# Side-chain changes in a nanobody against a cyanobacterial antitoxin-like protein

The target was an antitoxin Xre/MbcA/ParS-like toxin-binding domain-containing protein from Cyanophyceae. Its binding site spanned helices and adjoining loops in the C-terminal half of the sequence shown, and the binder was a 118-residue nanobody (VHH).

Target sequence: MNALPLLAKEPALPIFTGGSISLKKLAEFMGVDRSVLAKIIQRDVRTVERDIASQSVGKRLQPLVYALKMLFELTNGDRDEIQRWLREPLIEWRGLSPLDCLTADKIDAVVNLVERIYHADSAGY

Starting nanobody: QVQLVESGGGLVRPGGSLRLSCAASGSIANMPFLGWYRQAPGKQRELVARIMPSGSANYADSVKGRFTISRDNAKNAVYLQMNSLKPEDTAVYYCNAHSLFGGGKQYWGQGTQVTVSS

Co-folded model of the target and the binder:
């Protein structure tokens, strides 16, 4: 039985400062402008400029953070690949990308897709 | 587009070993899961083993300790080392790749027969 040491774990998602979500780090990680992140969180761009997510903004971001954690594991921490994934138009979404869904307040669709991939629905026939 | 071709199947006696290979056309480096499934006659296809990009692997209980999955991204290949083979391991073995992209598109090989018989 091989026990994995804590140091063998993949790096943690790099979007936090002092235990709080850093909106600047989140925007940088996702490869989006501050105005795009502002649309995703449904706040004025000045909220992103203040950087540290308030409790209410943090709560709104939990589904996105959950999806990003899964993507981080699936890509072994490759943020360029995550950024490409966010921009891929999907046929089942009539050409919309995950990023389009996020800005249109459809984060649940993005979470559901990531969960389907993460759990590897391997019963495909 | 990724195409998968399995090889290394054959007839082997109980207790023997085989190594299955899966050659991919295209890169498999960004596939979240690479895996081997098997299907015996009259049964549903079942997961045998899968491996993440990190190298972490999962196995069906029936093969733990006997089978080892590995991946070689430089050669565009995934392997299944099968030791201590039993008659119940007799099946067609399929290579599988599960992409992050295309809405989580899956790719399957055509399969390779493994027969364990005295």
């Amino acid at each position: 039985m091989n026990a994995l040491p804590l140091l063998a774990k993949e790096p943690a998602l790099p979007i936090f400062t002092g235990g709080s979500i850093s909106l600047k780090k989140l925007a940088e990680f996702m490869g989006v402008d501050r105005s795009v992140l502002a649309k995703i969180i449904q706040r004025d761009v000045r909220t992103v400029e203040r950087d540290i997510a308030s409790q209410s903004v943090g709560k709104r971001l939990q589904p996105l953070v959950y999806a990003l954690k899964m993507l981080f594991e699936l890509t072994n921490g490759d943020r360029d690949e995550i950024q490409r994934w966010l921009r891929e138009p999907l046929i089942e979404w009539r050409g919309l990308s995950p990023l389009d869904c996020l800005t249109a307040d459809k984060i649940d669709a993005v979470v559901n897709l990531v969960e389907r991939i993460y759990h590897a629905d391997s019963a495909g026939y | 587009q990724v195409q998968l071709v399995e090889s290394g199947g054959g007839l082997v006696r109980p207790g023997g070993s085989l190594r299955l290979s899966c050659a991919a056309s295209g890169s498999i480096a960004n596939m979240p899961f690479l895996g081997w499934y098997r299907q015996a006659p009259g049964k549903q296809r079942e997961l045998v083993a899968r491996i993440m990009p990190s190298g972490s692997a999962n196995y069906a209980d029936s093969v733990k300790g006997r089978f080892t999955i590995s991946r070689d991204n430089a050669k565009n290949a995934v392997y299944l080392q099968m030791n201590s083979l039993k008659p119940e391991d007799t099946a067609v073995y399929y290579c599988n790749a599960h992409s992050l992209f295309g809405g989580g598109k899956q790719y399957w090989g055509q399969g390779t027969q493994v027969t364990v018989s005295s």

Residues are numbered sequentially along each chain, not by an antibody scheme. All structures were computer models, and all outcomes were predicted from them rather than measured.

The site mixed hydrophobic target residues, including L74, W85 and I117, with charged ones such as E81, R84, E88 and R116. All three CDR loops of the starting nanobody reached this surface. Each mutant was built on and compared with the current lead, the best design up to that point.

## L100D

The L100D change in CDR3 made the modelled interaction far weaker and was discarded. Leucine had rested against target W85 and I117, with a backbone hydrogen bond to W85, whereas the mutant could not be placed reliably. Burying a carboxylate among these nonpolar side chains was probably costly.

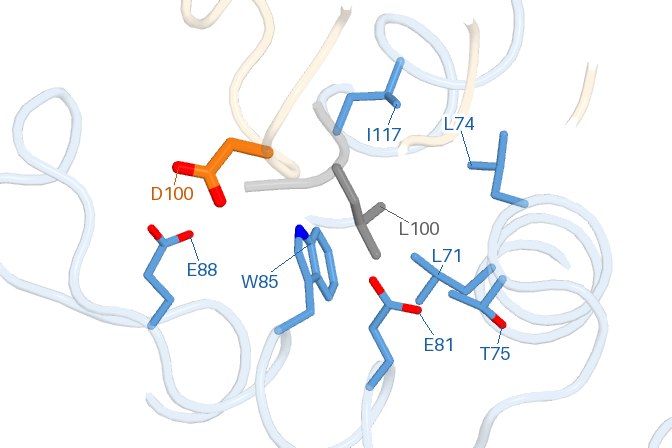
L100D laid onto the earlier design's pose near target L71, W85 and I117, with the old side chain gray, the new one orange and target residues blue. These views use one predicted model apiece and draw its polar contacts as dashes; the text goes by what most predictions agree on, which may be fewer bonds.

## H98Q

H98Q, also in CDR3, outperformed the starting design in silico and became the current lead. Histidine had packed against target A120, while glutamine only grazed R116, I117, A120 and D121. Binder F33 exchanged its contact with target A120 for one with L74, and binder N30 lost a hydrogen bond to target E81. These contacts did not clearly explain the gain.

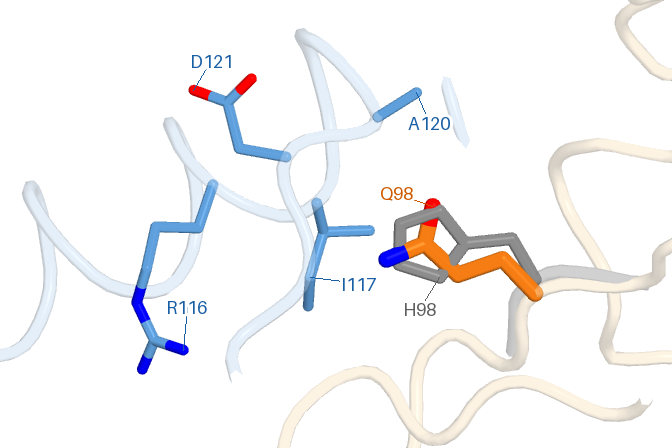
H98Q beside target R116, I117, A120 and D121.

## P32V

The predicted effect of P32V in CDR1 was positive, and the change joined H98Q in the current lead. Both proline and valine lay against target L74, so no new partner accounted for the difference. Valine may have fitted the leucine better, or freed the loop from proline's backbone restriction while keeping the contact nonpolar.

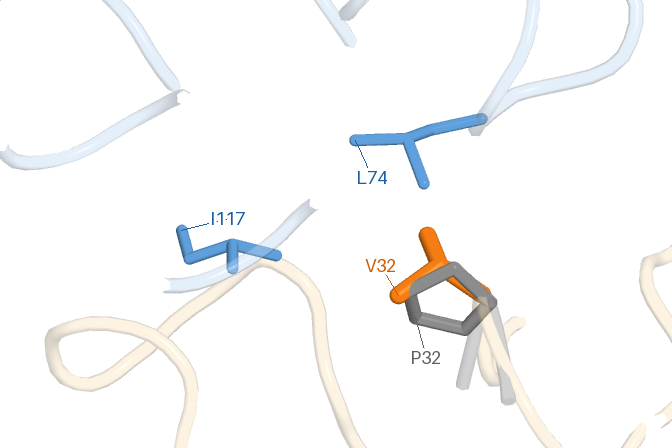
P32V with target L74 and I117.

## R50L

R50L in CDR2 was predicted to destabilize the complex severely and was not kept. Arginine had donated a hydrogen bond to the backbone of target Y118. Leucine, whose side chain has no donor, only brushed target L4, suggesting that this position needed a polar group able to reach the target backbone.

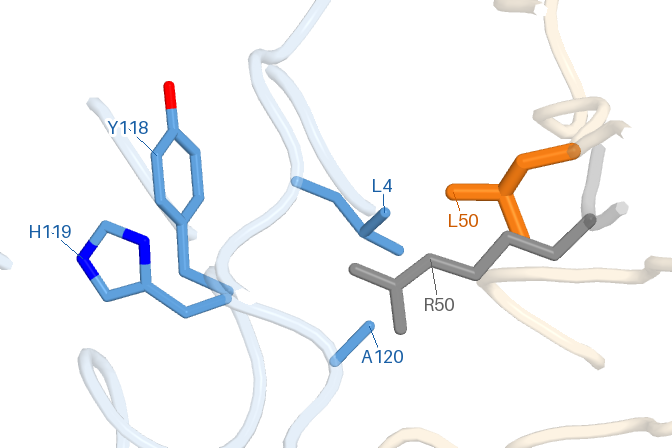
R50L with target L4, Y118, H119 and A120.

## S54T

The CDR2 mutant S54T scored below the current lead in the predictions, so serine stayed. Serine had made only glancing contact with target N76, whereas threonine packed against it. The extra methyl group may have crowded this polar loop residue, although the contacts alone did not establish a cause.

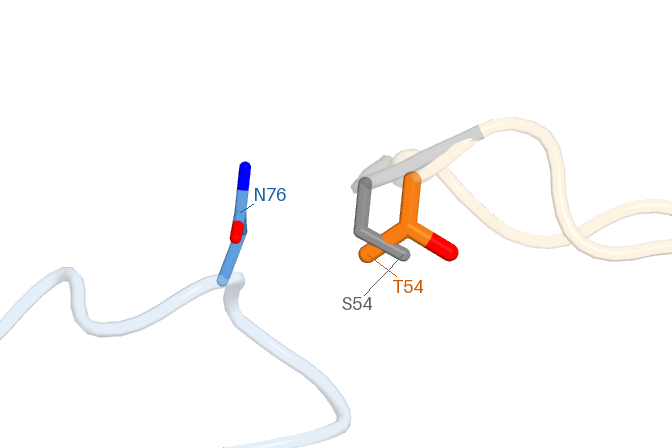
S54T next to target N76.

## Q98W

Q98W underperformed the current lead by a wide margin in silico, and glutamine was retained. Tryptophan replaced light contacts with target I117 and A120 by closer packing on A120, the residue the original histidine had also leaned on. Since both rings fared worse than glutamine, the position appeared to suit a slimmer, flexible side chain.

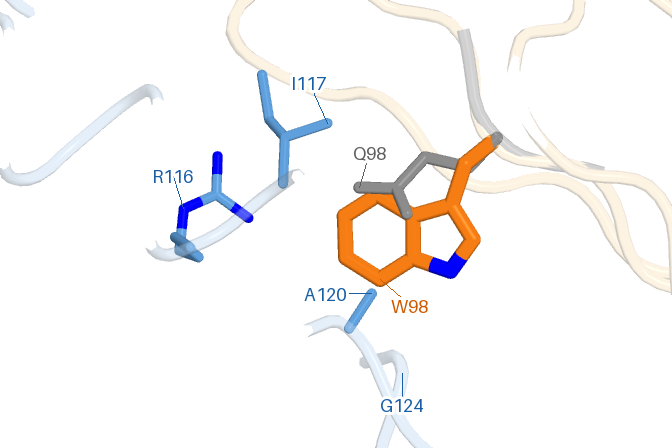
Q98W among target R116, I117, A120 and G124.

## G104E

With G104E in CDR3, the modelled interaction became much weaker, and the change was dropped. Glycine had sat just within reach of target I117, and the mutant gave no dependable binding orientation. There may have been no room for a charged side chain, or the loop may have needed glycine's backbone freedom.

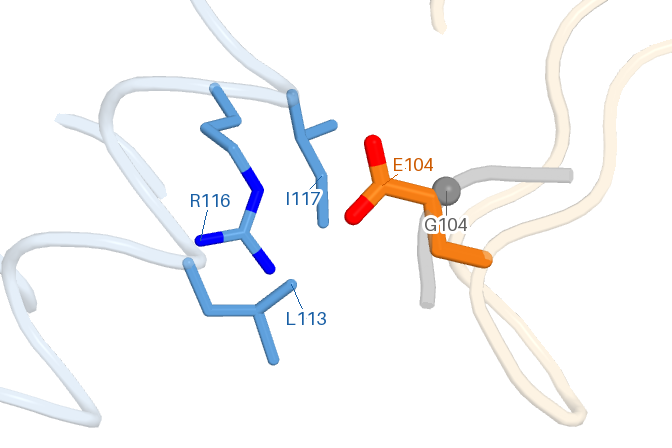
G104E laid onto the earlier design's pose, near target L113, R116 and I117.

## V32K

V32K had a negative predicted effect, leaving the current lead unchanged. Lysine gave up valine's contact with target L74 to pack against target E81 and form a salt bridge with it. Binder L100 also gained contact with E81. The new charge pair apparently did not repay the loss of hydrophobic packing on L74.

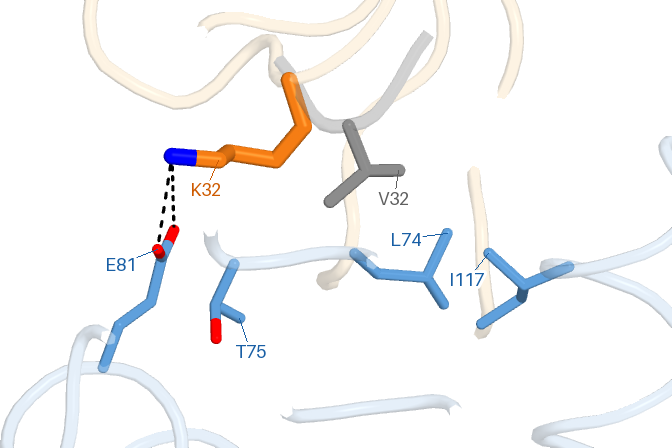
V32K with target L74, T75, E81 and I117.

## A29S

The predicted effect of A29S in CDR1 was about neutral, and the change was not carried forward. Neither alanine nor serine held a persistent contact with the target, so the added hydroxyl presumably had little influence on the interface.

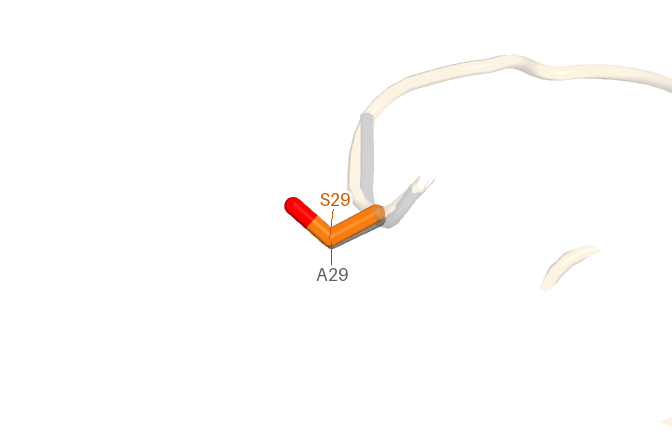
A29S, with no target residue close enough to be drawn.

## L100W

L100W scored far below the current lead in the predictions and was rejected. Leucine had nestled against target L71, W85 and I117 while hydrogen bonding to W85 through the backbone, but tryptophan left the binding geometry uncertain. Together with L100D, this suggested that the hydrophobic patch selected for size and shape as well as nonpolar character.

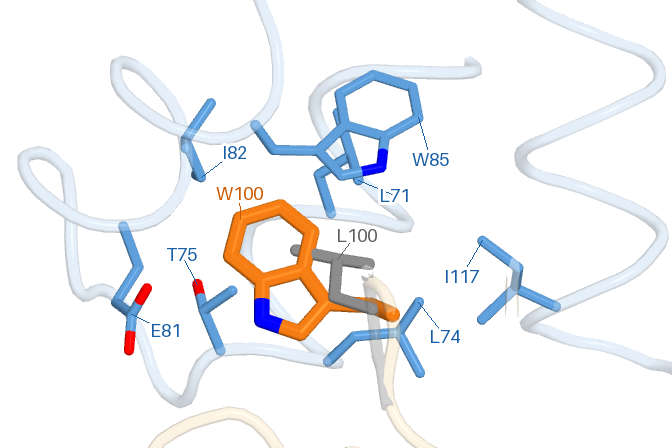
L100W among target residues including L71, L74, W85 and I117.

## V32R

V32R was predicted to destabilize the complex greatly, so valine again stayed. Arginine left target L74, packed against T75 and E81, and formed a salt bridge with E81.

The nanobody also shifted on the target. Binder M52 lost target E73 and L74, and binder F33 moved from Y118 to I117. Binder R50 gained a hydrogen bond to the target I117 backbone, and binder L100 gained contact with E81. As with lysine, reaching the acid from position 32 seemed to cost more useful packing.

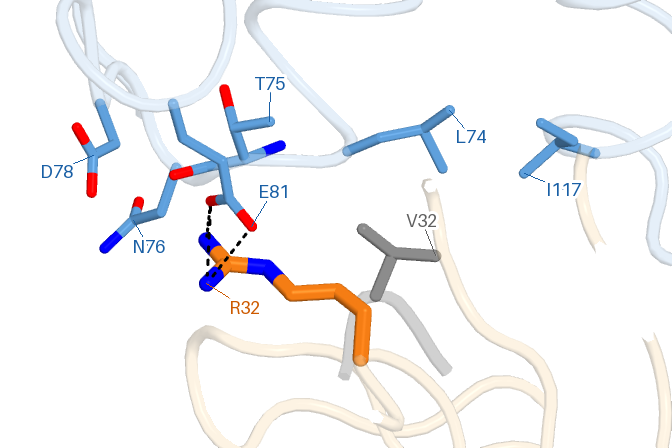
V32R with target residues including L74, T75 and E81.

## R50N

The R50N mutant underperformed the current lead in silico and was set aside. The hydrogen bond to the target Y118 backbone disappeared, leaving asparagine in marginal contact with target A120. The penalty was milder than with leucine, consistent with a polar residue being better tolerated but too short to replace arginine.

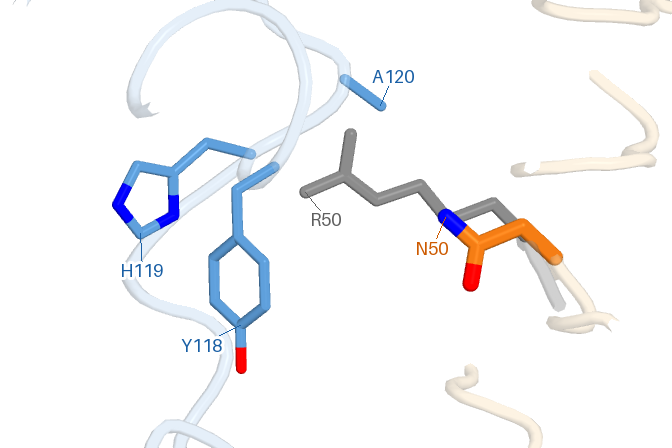
R50N beside target Y118, H119 and A120.

## F101E

F101E in CDR3 had a strongly negative predicted effect and was not adopted. The phenyl ring had lain across target E81, R84, W85 and E88, whereas glutamate kept only a faint contact with E88. Loss of this broad packing, perhaps compounded by repulsion from the target's glutamates, was the likely cause.

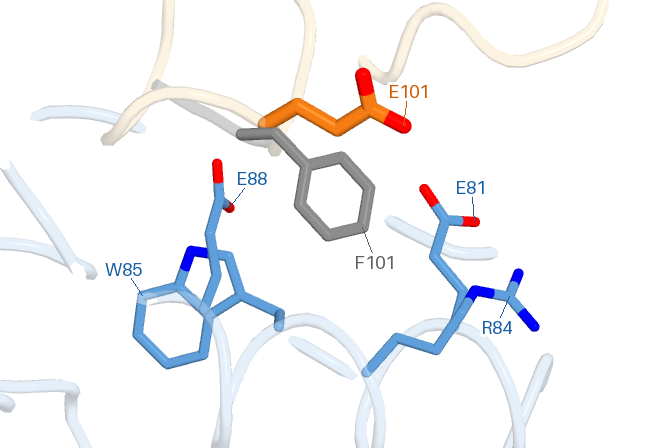
F101E with target E81, R84, W85 and E88.

## P53R

P53R in CDR2 made the modelled interaction stronger and joined P32V/H98Q in the current lead. Proline had only skimmed target L74 and N76. Arginine packed along T75 and N76, hydrogen bonded to the T75 backbone and formed a salt bridge with E81, while binder L100 gained contact with E81 too. Unlike the basic residues at position 32, it reached this target glutamate with binder V32 still on target L74, which may explain the different outcome.

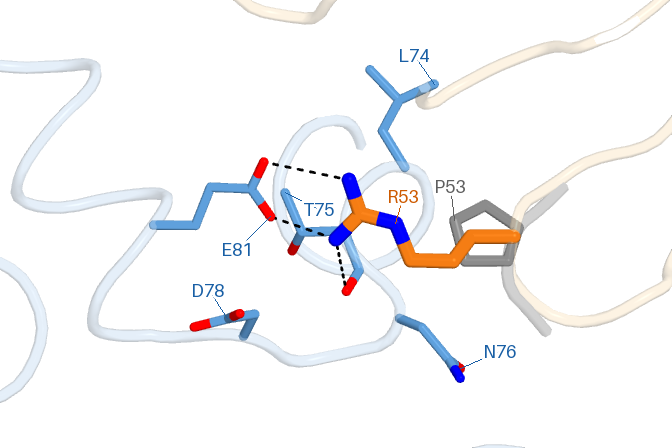
P53R near target L74, T75, N76, D78 and E81.

## F101W

F101W performed about as well as the current lead in silico, and phenylalanine was kept. Tryptophan covered the same target residues, E81, R84, W85 and E88, and added a hydrogen bond to E81, while binder Q98 gained packing on target I117. These additions brought no clear predicted benefit, suggesting that either aromatic ring supplied what mattered here.

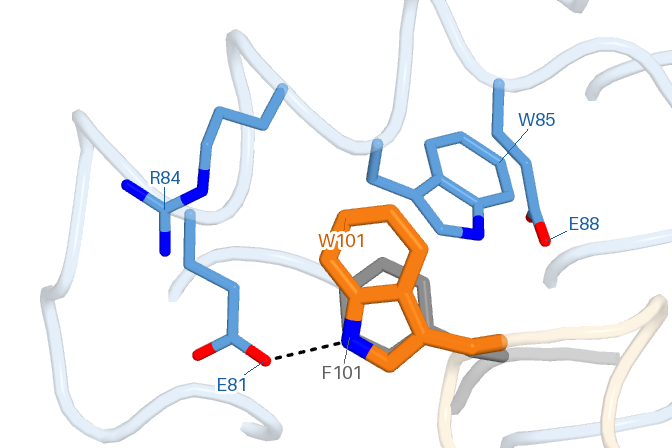
F101W against target E81, R84, W85 and E88.

## P32V/P53R/H98Q

The best design overall was P32V/P53R/H98Q. It far outperformed the starting nanobody in silico, and its interface was predicted with confidence.

Final sequence: QVQLVESGGGLVRPGGSLRLSCAASGSIANMVFLGWYRQAPGKQRELVARIMRSGSANYADSVKGRFTISRDNAKNAVYLQMNSLKPEDTAVYYCNAQSLFGGGKQYWGQGTQVTVSS

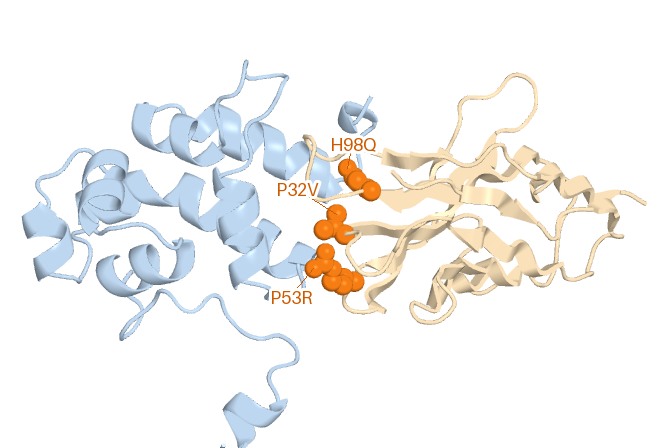
The whole final complex, with the target pale blue, the binder pale orange and the side chains changed by P32V/P53R/H98Q as orange spheres.

## What the predictions favored

The predictions favored a hydrophobic core in CDR3, with leucine at binder position 100 against target L71, W85 and I117, and an aromatic ring at 101 across target E81, R84, W85 and E88. A compact nonpolar residue, valine, was preferred at binder position 32, where it joined F33 and M52 around target L74.

Around this core, the models favored arginine at binder position 53, reaching target T75 and E81, and at 50, where replacements lost the bond to the target Y118 backbone. Glutamine was the best residue tried at 98. Binder G102 and Q106 hydrogen bonded to target E88 and D121, respectively, although neither was varied.

The changes to avoid in the binder were acidic residues at 100, 101 or 104, tryptophan at 98 or 100, threonine at 54, shorter side chains at 50 and basic residues at 32. Extra contacts alone did not ensure a predicted gain, and a salt bridge to target E81 was favored only where the nonpolar packing on target L74 remained intact.